# Minibinder mutations against an AsnC family transcriptional regulator

The target was an AsnC family transcriptional regulator from the Terrabacteria group.

Target sequence: MASWTFLTNHAHVLLCVAHDPGIRHRDLAERVGITERAAQRIVTDLVDAGYLKREKVGRRNRYQLDPTLPLRHPLERDHAIGEILAVLQDKPGEE

Starting binder: SPGKHVRRFARQTVAVYEEKYGEPEAQKLFKQLKKALKNEDILAMKKTLPKLHRLILQIKRANQ

Predicted starting complex, target first:
């Protein structure tokens, strides 16, 4: 396994949620390779920043993702997160 | 299956954003995306989606 990756775990969580908007935090943590506590914190960060919105669908939580929001680093700010998600979605679908 | 998530992403993008962004360039890309959806053209969806998401960001910034 590589000692580092090009994308942060925030990006990995977004990819998983884009793949499965109703993913449970336990499954999210397992797929990303982090603790459930870390996954919960990352989801909170993304909701607070507007990348994810929690919505009620009956008795379950689902996430609505805003793909038109910008990437956050000054080197990347002219691009929307949806650009990364569209390029990388083939990999999450391998499951 | 290949293209499952891209197809979902494309449908959601049209459903959520088409009526909000009437600018001619955005409408052109929405037409391309809807054509790709109708034709089940996964490659066209992958090509059009990033352009549309970036354009919407640019429009939002221009209107701030």

All structures and binding effects described here were calculated, and none were measured.

## Helix 3 and its contacts along the target

Round 1 tried L57->I/K60->R in the binder's third helix. L57 lay against target P70, H79 and A80, and K60 hydrogen-bonded to target T68. The pair was predicted to weaken binding drastically, and the starting design remained the incumbent. The model could not place the variant reliably. Both swaps kept the chemical class, so side-chain shape may have mattered at one or both sites.

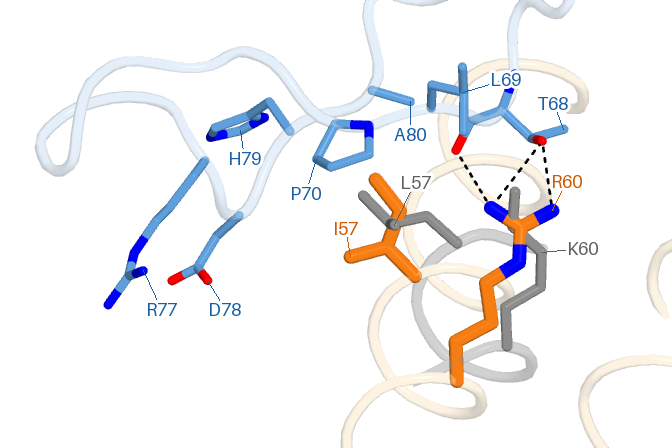
L57->I/K60->R near target T68, P70, H79 and A80, with old side chains gray, new ones orange and target residues blue. These views use one predicted model apiece and draw its polar contacts as dashes; the text goes by what most predictions agree on, which may be fewer bonds.

Round 2 made K46->R/P50->Y in the same helix, where K46 formed a salt bridge with target D90 and P50 touched target E83 and A86. This variant was expected to be a stronger binder and became the incumbent. R46 hydrogen-bonded to the backbone of target A86, Q89 and D90, Y50 rested on E83, and binder H5 gained contacts with D90. Arginine can donate to several carbonyls at once, and removing a proline may have steadied the helix, so either could have helped.

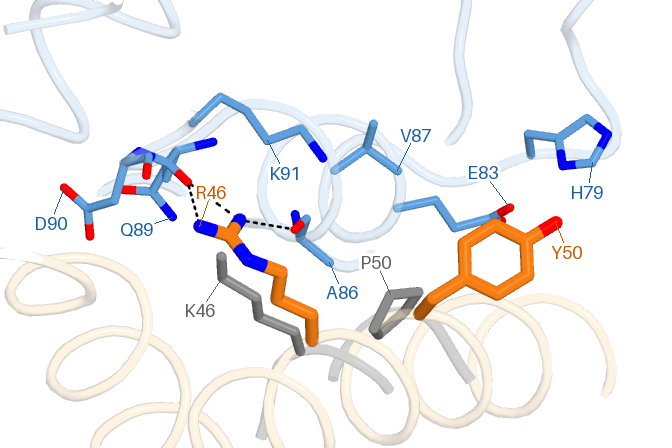
K46->R/P50->Y beside target E83, A86, Q89 and D90.

In round 3, Y17->L/L57->Q changed helices 1 and 3 together. Y17 hydrogen-bonded to target D66 and covered P67 and T68, while L57 sat among target P70, D78, H79 and A80. By the model, the variant was far less likely to bind, and it was dropped. No trustworthy complex emerged. Losing the ring and putting a polar amide at a nonpolar contact were both plausible causes.

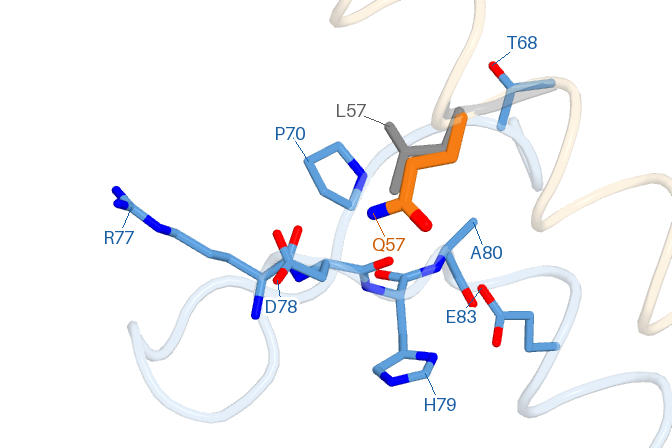
L57->Q, overlaid on the earlier design's pose, near target P70, D78, H79 and A80.

Round 4 paired P2->N with a return to lysine, R46->K. P2, in the binder's opening loop, grazed target E95, and R46 held its backbone bonds to target A86, Q89 and D90. The result was inferior by the score, so R46 stayed. N2 remained peripheral, and K46 reached the same backbone plus that of V87, although binder H5 lost a hydrogen bond to D90. The contacts offered no clear explanation.

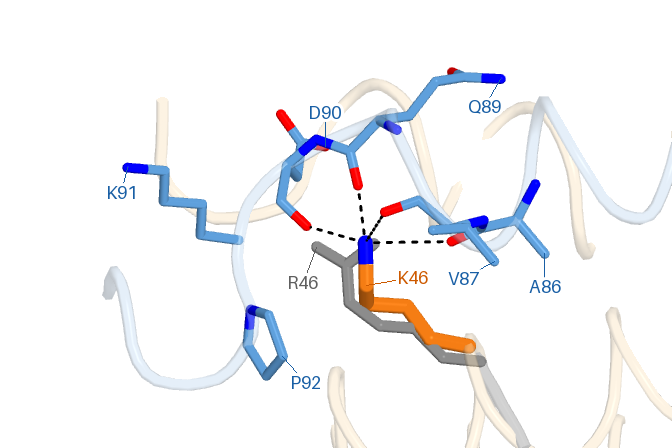
R46->K beside target A86, V87, Q89 and D90.

Round 5 changed that backbone-binding arginine alone, with R46->Y. The mutation was predicted to diminish binding severely and was discarded. The binder no longer had a dependable modelled position. A bulky, rigid ring probably suited this site poorly compared with a flexible, positive side chain.

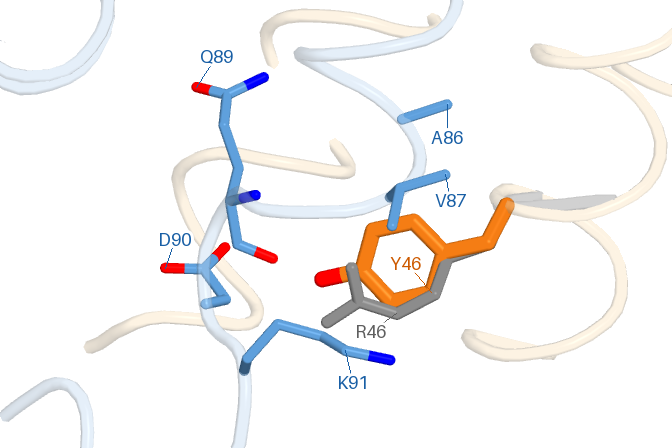
R46->Y, overlaid on the earlier design's pose, near target A86, Q89 and D90.

## The surface from target P67 to D90

Round 6 brought V6->I/A44->E. V6, in helix 1, touched target Q89 and D90 and bonded to D90 through its own backbone, while A44, in helix 3, had no lasting target contact. The combination was predicted to boost binding and was carried forward. I6 kept the backbone bond and now reached target A86, whereas E44 stayed clear of the target. The extra carbon may have improved the fit, though an indirect effect of E44 could not be excluded.

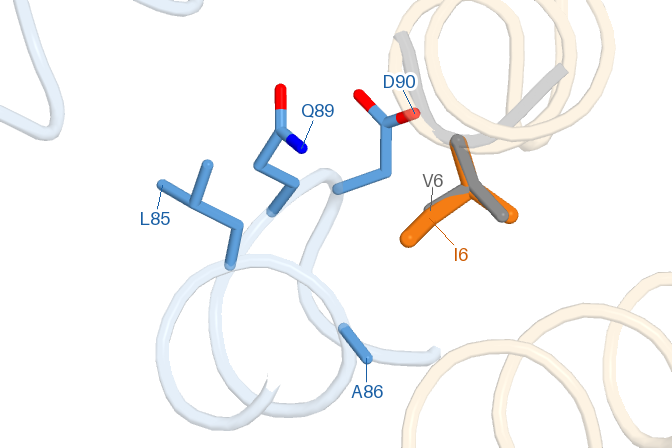
V6->I next to target L85, A86, Q89 and D90.

Round 7 tested H53->F, at a helix 3 position lying over target P67 and G82. Binding was predicted to strengthen, making this the incumbent. F53 kept both neighbours and added target T68, although binder H5 and F9 shed some contacts. As the only mutation, it earned the credit. A proline ring and a glycine offer a largely nonpolar surface, which likely favored phenyl over the more polar imidazole.

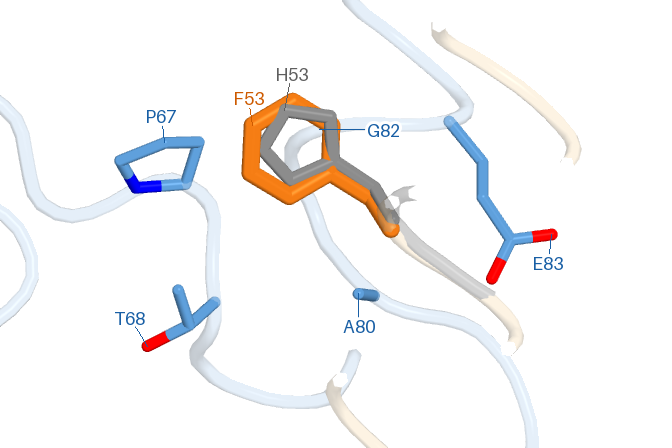
H53->F over target P67, T68 and G82.

For round 8, the mutations were I6->K/Y17->L. I6 contacted target A86, Q89 and D90, and Y17 covered target P67 and T68. The variant was expected to be a much weaker binder and was set aside. K6 formed a salt bridge with D90 and bonded to the A86 backbone, but binder R46 lost its bonds to A86 and Q89, and L17 no longer reached P67. Lysine may have competed with the arginine, while leucine covered less surface than tyrosine.

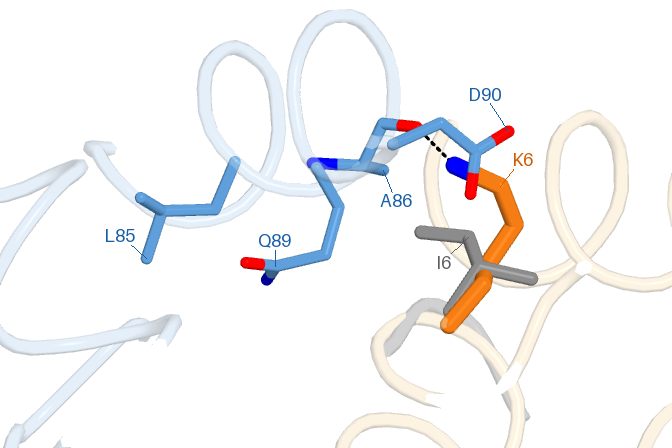
I6->K beside target A86, Q89 and D90.

Round 9 combined L37->I/E40->G/Y50->V. Neither L37 in helix 2 nor E40 in the following loop touched the target consistently, while Y50 leaned on target E83. This design was superior by the score and took over as incumbent. V50 still met E83, and I37 and G40 stayed off the interface. Binder F9 and L49 regained target A86, and R54 regained H79. A smaller residue at 50 perhaps let the helices settle closer, but the other mutations could also have adjusted the fold.

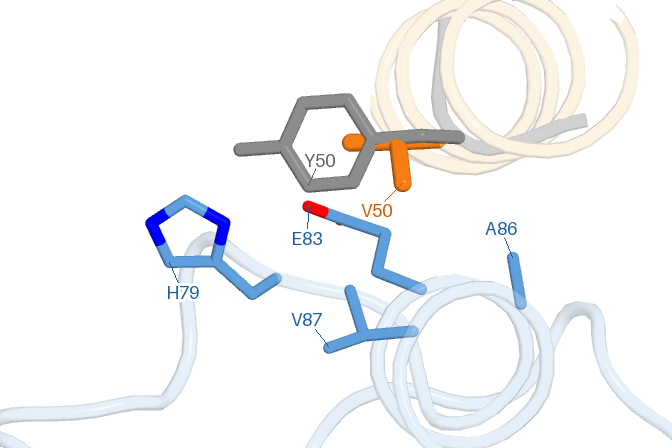
Y50->V near target H79, E83 and A86.

## The end of helix 3 and the target's R77 loop

Round 10 introduced I42->E/R61->P at opposite ends of helix 3. I42 had no regular target partner, whereas R61 bonded to the backbone of target R77 and formed a salt bridge with D78. Binding was predicted to weaken sharply, and the incumbent stood. The model found no convincing arrangement. Proline could make neither interaction and tends to break helices, and a charge at 42 may have disturbed the binder's own fold.

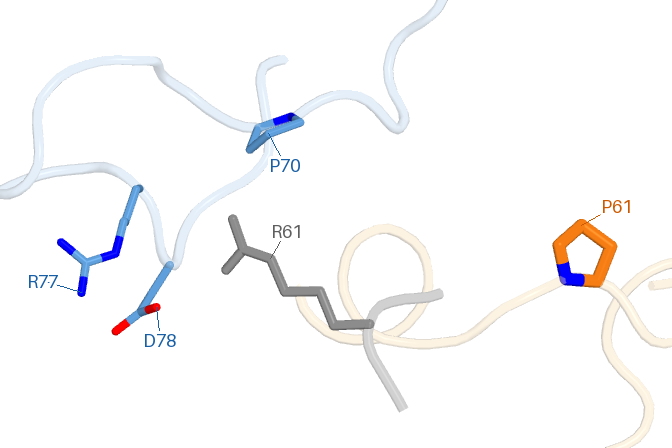
R61->P, overlaid on the earlier design's pose, near target P70, R77 and D78.

Round 11 replaced two arginines through R54->Y/R61->S. R54 lay along target H79 and E83, and R61 held target R77 and D78. The model rated this variant far less likely to bind, so it was not kept. Its placement on the target was uncertain. Removing two positive charges beside the acidic D78 and E83 may have been costly, as may the tyrosine's bulk.

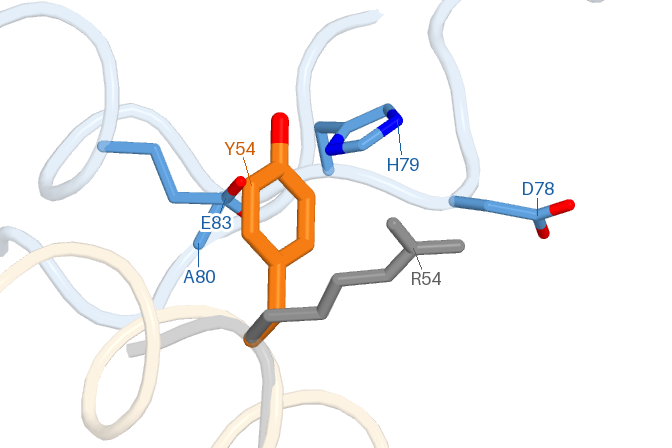
R54->Y, overlaid on the earlier design's pose, near target D78, H79 and E83.

In round 12 came L49->R/R61->K, with L49 resting on target A86 and R61 again tied to R77 and D78. The result was greatly inferior by the score and was rejected. K61 preserved both interactions, and R49 kept A86 while adding a hydrogen bond to target Q89. However, binder K4 and H5 lost their backbone bonds to target D90. That suggested the larger, charged R49 had disturbed the region, though it was never tested alone.

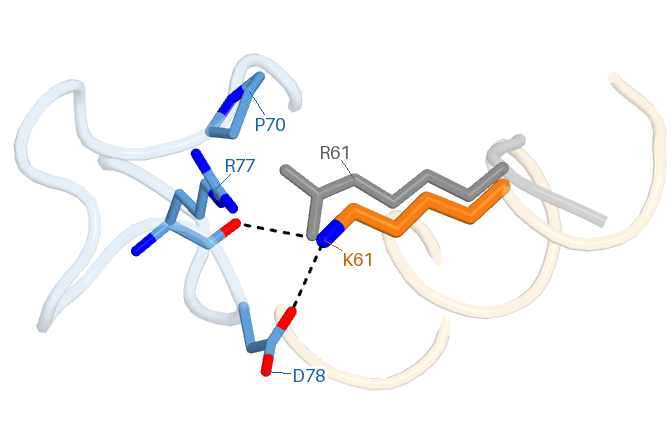
R61->K beside target P70, R77 and D78.

Round 13 shortened three basic residues with R46->S/K60->T/R61->N. R46 bonded to the backbone of target A86 and Q89, close to the like-charged K91. K60 bonded to target T68, and R61 to R77 and D78. The variant was expected to be a weaker binder, leaving the incumbent in place. S46 kept the A86 bond, while T60 and N61 made no lasting contact, presumably for lack of reach. Since this setback was smaller than those in rounds 10 and 11, losing R61's contacts probably did not explain those alone.

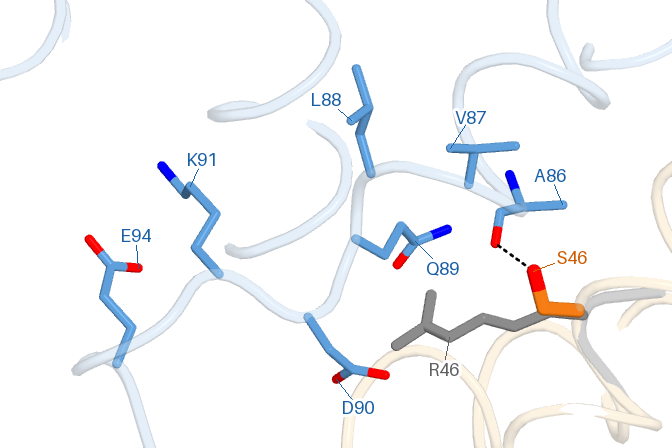
R46->S near target A86, Q89, D90 and K91.

## Nonpolar contacts on helices 1 and 3

Round 14 applied I6->S/L57->H. I6 touched target A86 and bonded through its backbone to D90, and L57 nestled among target P70, D78, H79 and A80. Predicted binding diminished greatly, and neither mutation was retained. S6 added a hydrogen bond to D90 but lost A86. H57 bonded to the target R77 backbone but gave up P70, H79 and A80, and binder R46 lost its backbone bonds. The new polar contacts apparently could not replace the nonpolar fit.

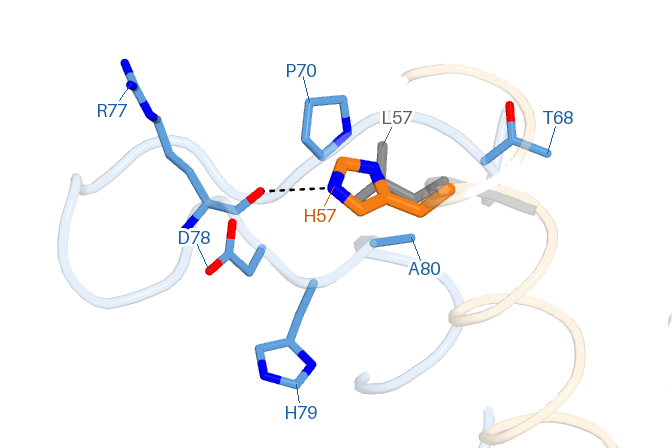
L57->H among target P70, R77, D78, H79 and A80.

Round 15 tried G3->F/F9->I. G3, in the opening loop, only brushed target D90, while F9 in helix 1 sat against target P67, L85 and A86. This variant was expected to be a far weaker binder and was dropped. F3 stayed marginal, I9 merely skimmed target Q89, and binder residues 4 to 6 all lost their backbone bonds to D90. Isoleucine was probably too short to fill the ring's place, and replacing glycine may also have restricted the nearby backbone.

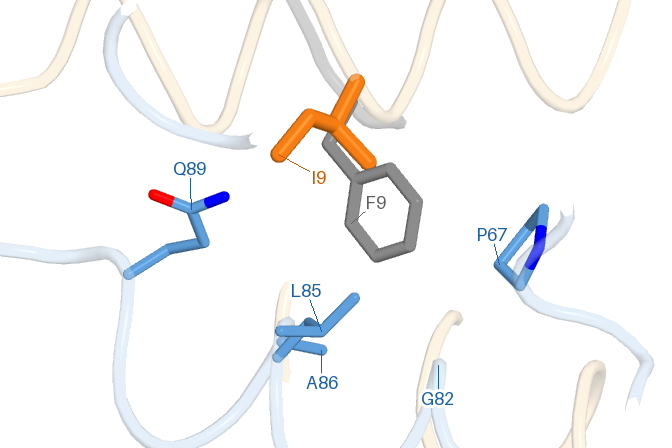
F9->I near target P67, L85, A86 and Q89.

Round 16 made Y17->D/L57->M, with Y17 covering target P67 and T68 and L57 meeting target P70, D78, H79 and A80. The pair was predicted to weaken binding heavily, so the incumbent held. D17 scarcely reached T68, and M57 retained only P70 and A80. Aspartate lacked the ring's surface and may have been repelled by target D66, while methionine seemed a poorer fit than leucine.

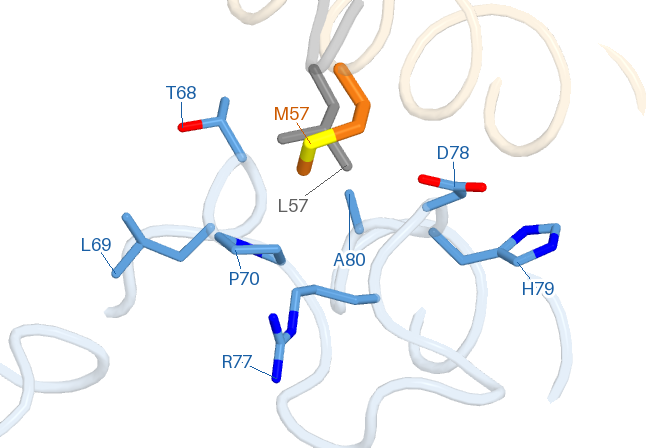
L57->M among target P70, D78, H79 and A80.

## What the target favors

The best design came from round 9 and carried V6->I/L37->I/E40->G/A44->E/K46->R/P50->V/H53->F. It had a confidently modelled interface and was expected to be a much stronger binder than the starting design.

Final binder: SPGKHIRRFARQTVAVYEEKYGEPEAQKLFKQLKKAIKNGDILEMRKTLVKLFRLILQIKRANQ

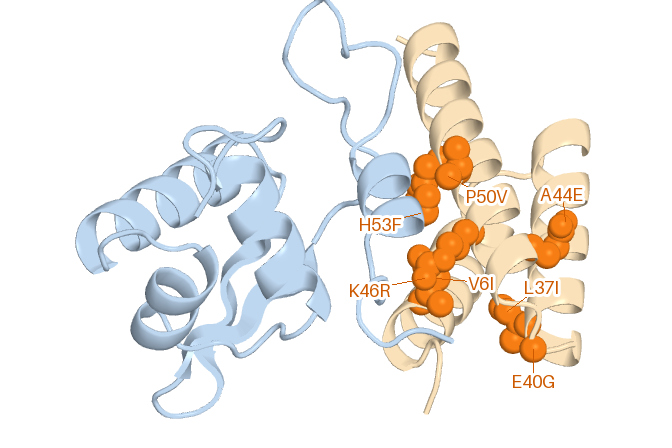
The whole final complex, with the target pale blue, the binder pale orange and side chains that differ from the start as orange spheres.

The predictions favored nonpolar side chains through the middle of the interface: aromatic F9, Y17 and F53 around target P67, I6 and L49 at target A86, compact V50 at target E83, and L57 at the target's P70 and H79. Only the preference for F53 was shown by a single mutation. Every variant altering Y17 or L57 fared much worse, but each carried a second change.

At the edges, the predictions favored long, basic side chains: R46 at the backbone of target A86 and Q89, R54 by target E83, K60 at target T68, and R61 at target R77 and D78. The best design also held target D90 through the backbone of binder residues 4 to 6, and target H19 through H5 and R8, which were never varied.

The model argued most directly against tyrosine at binder position 46. It also disfavored combinations that removed the rings at 9 or 17, put proline at 61, or placed polar residues at 6, 49 or 57, even when these gained a hydrogen bond or salt bridge.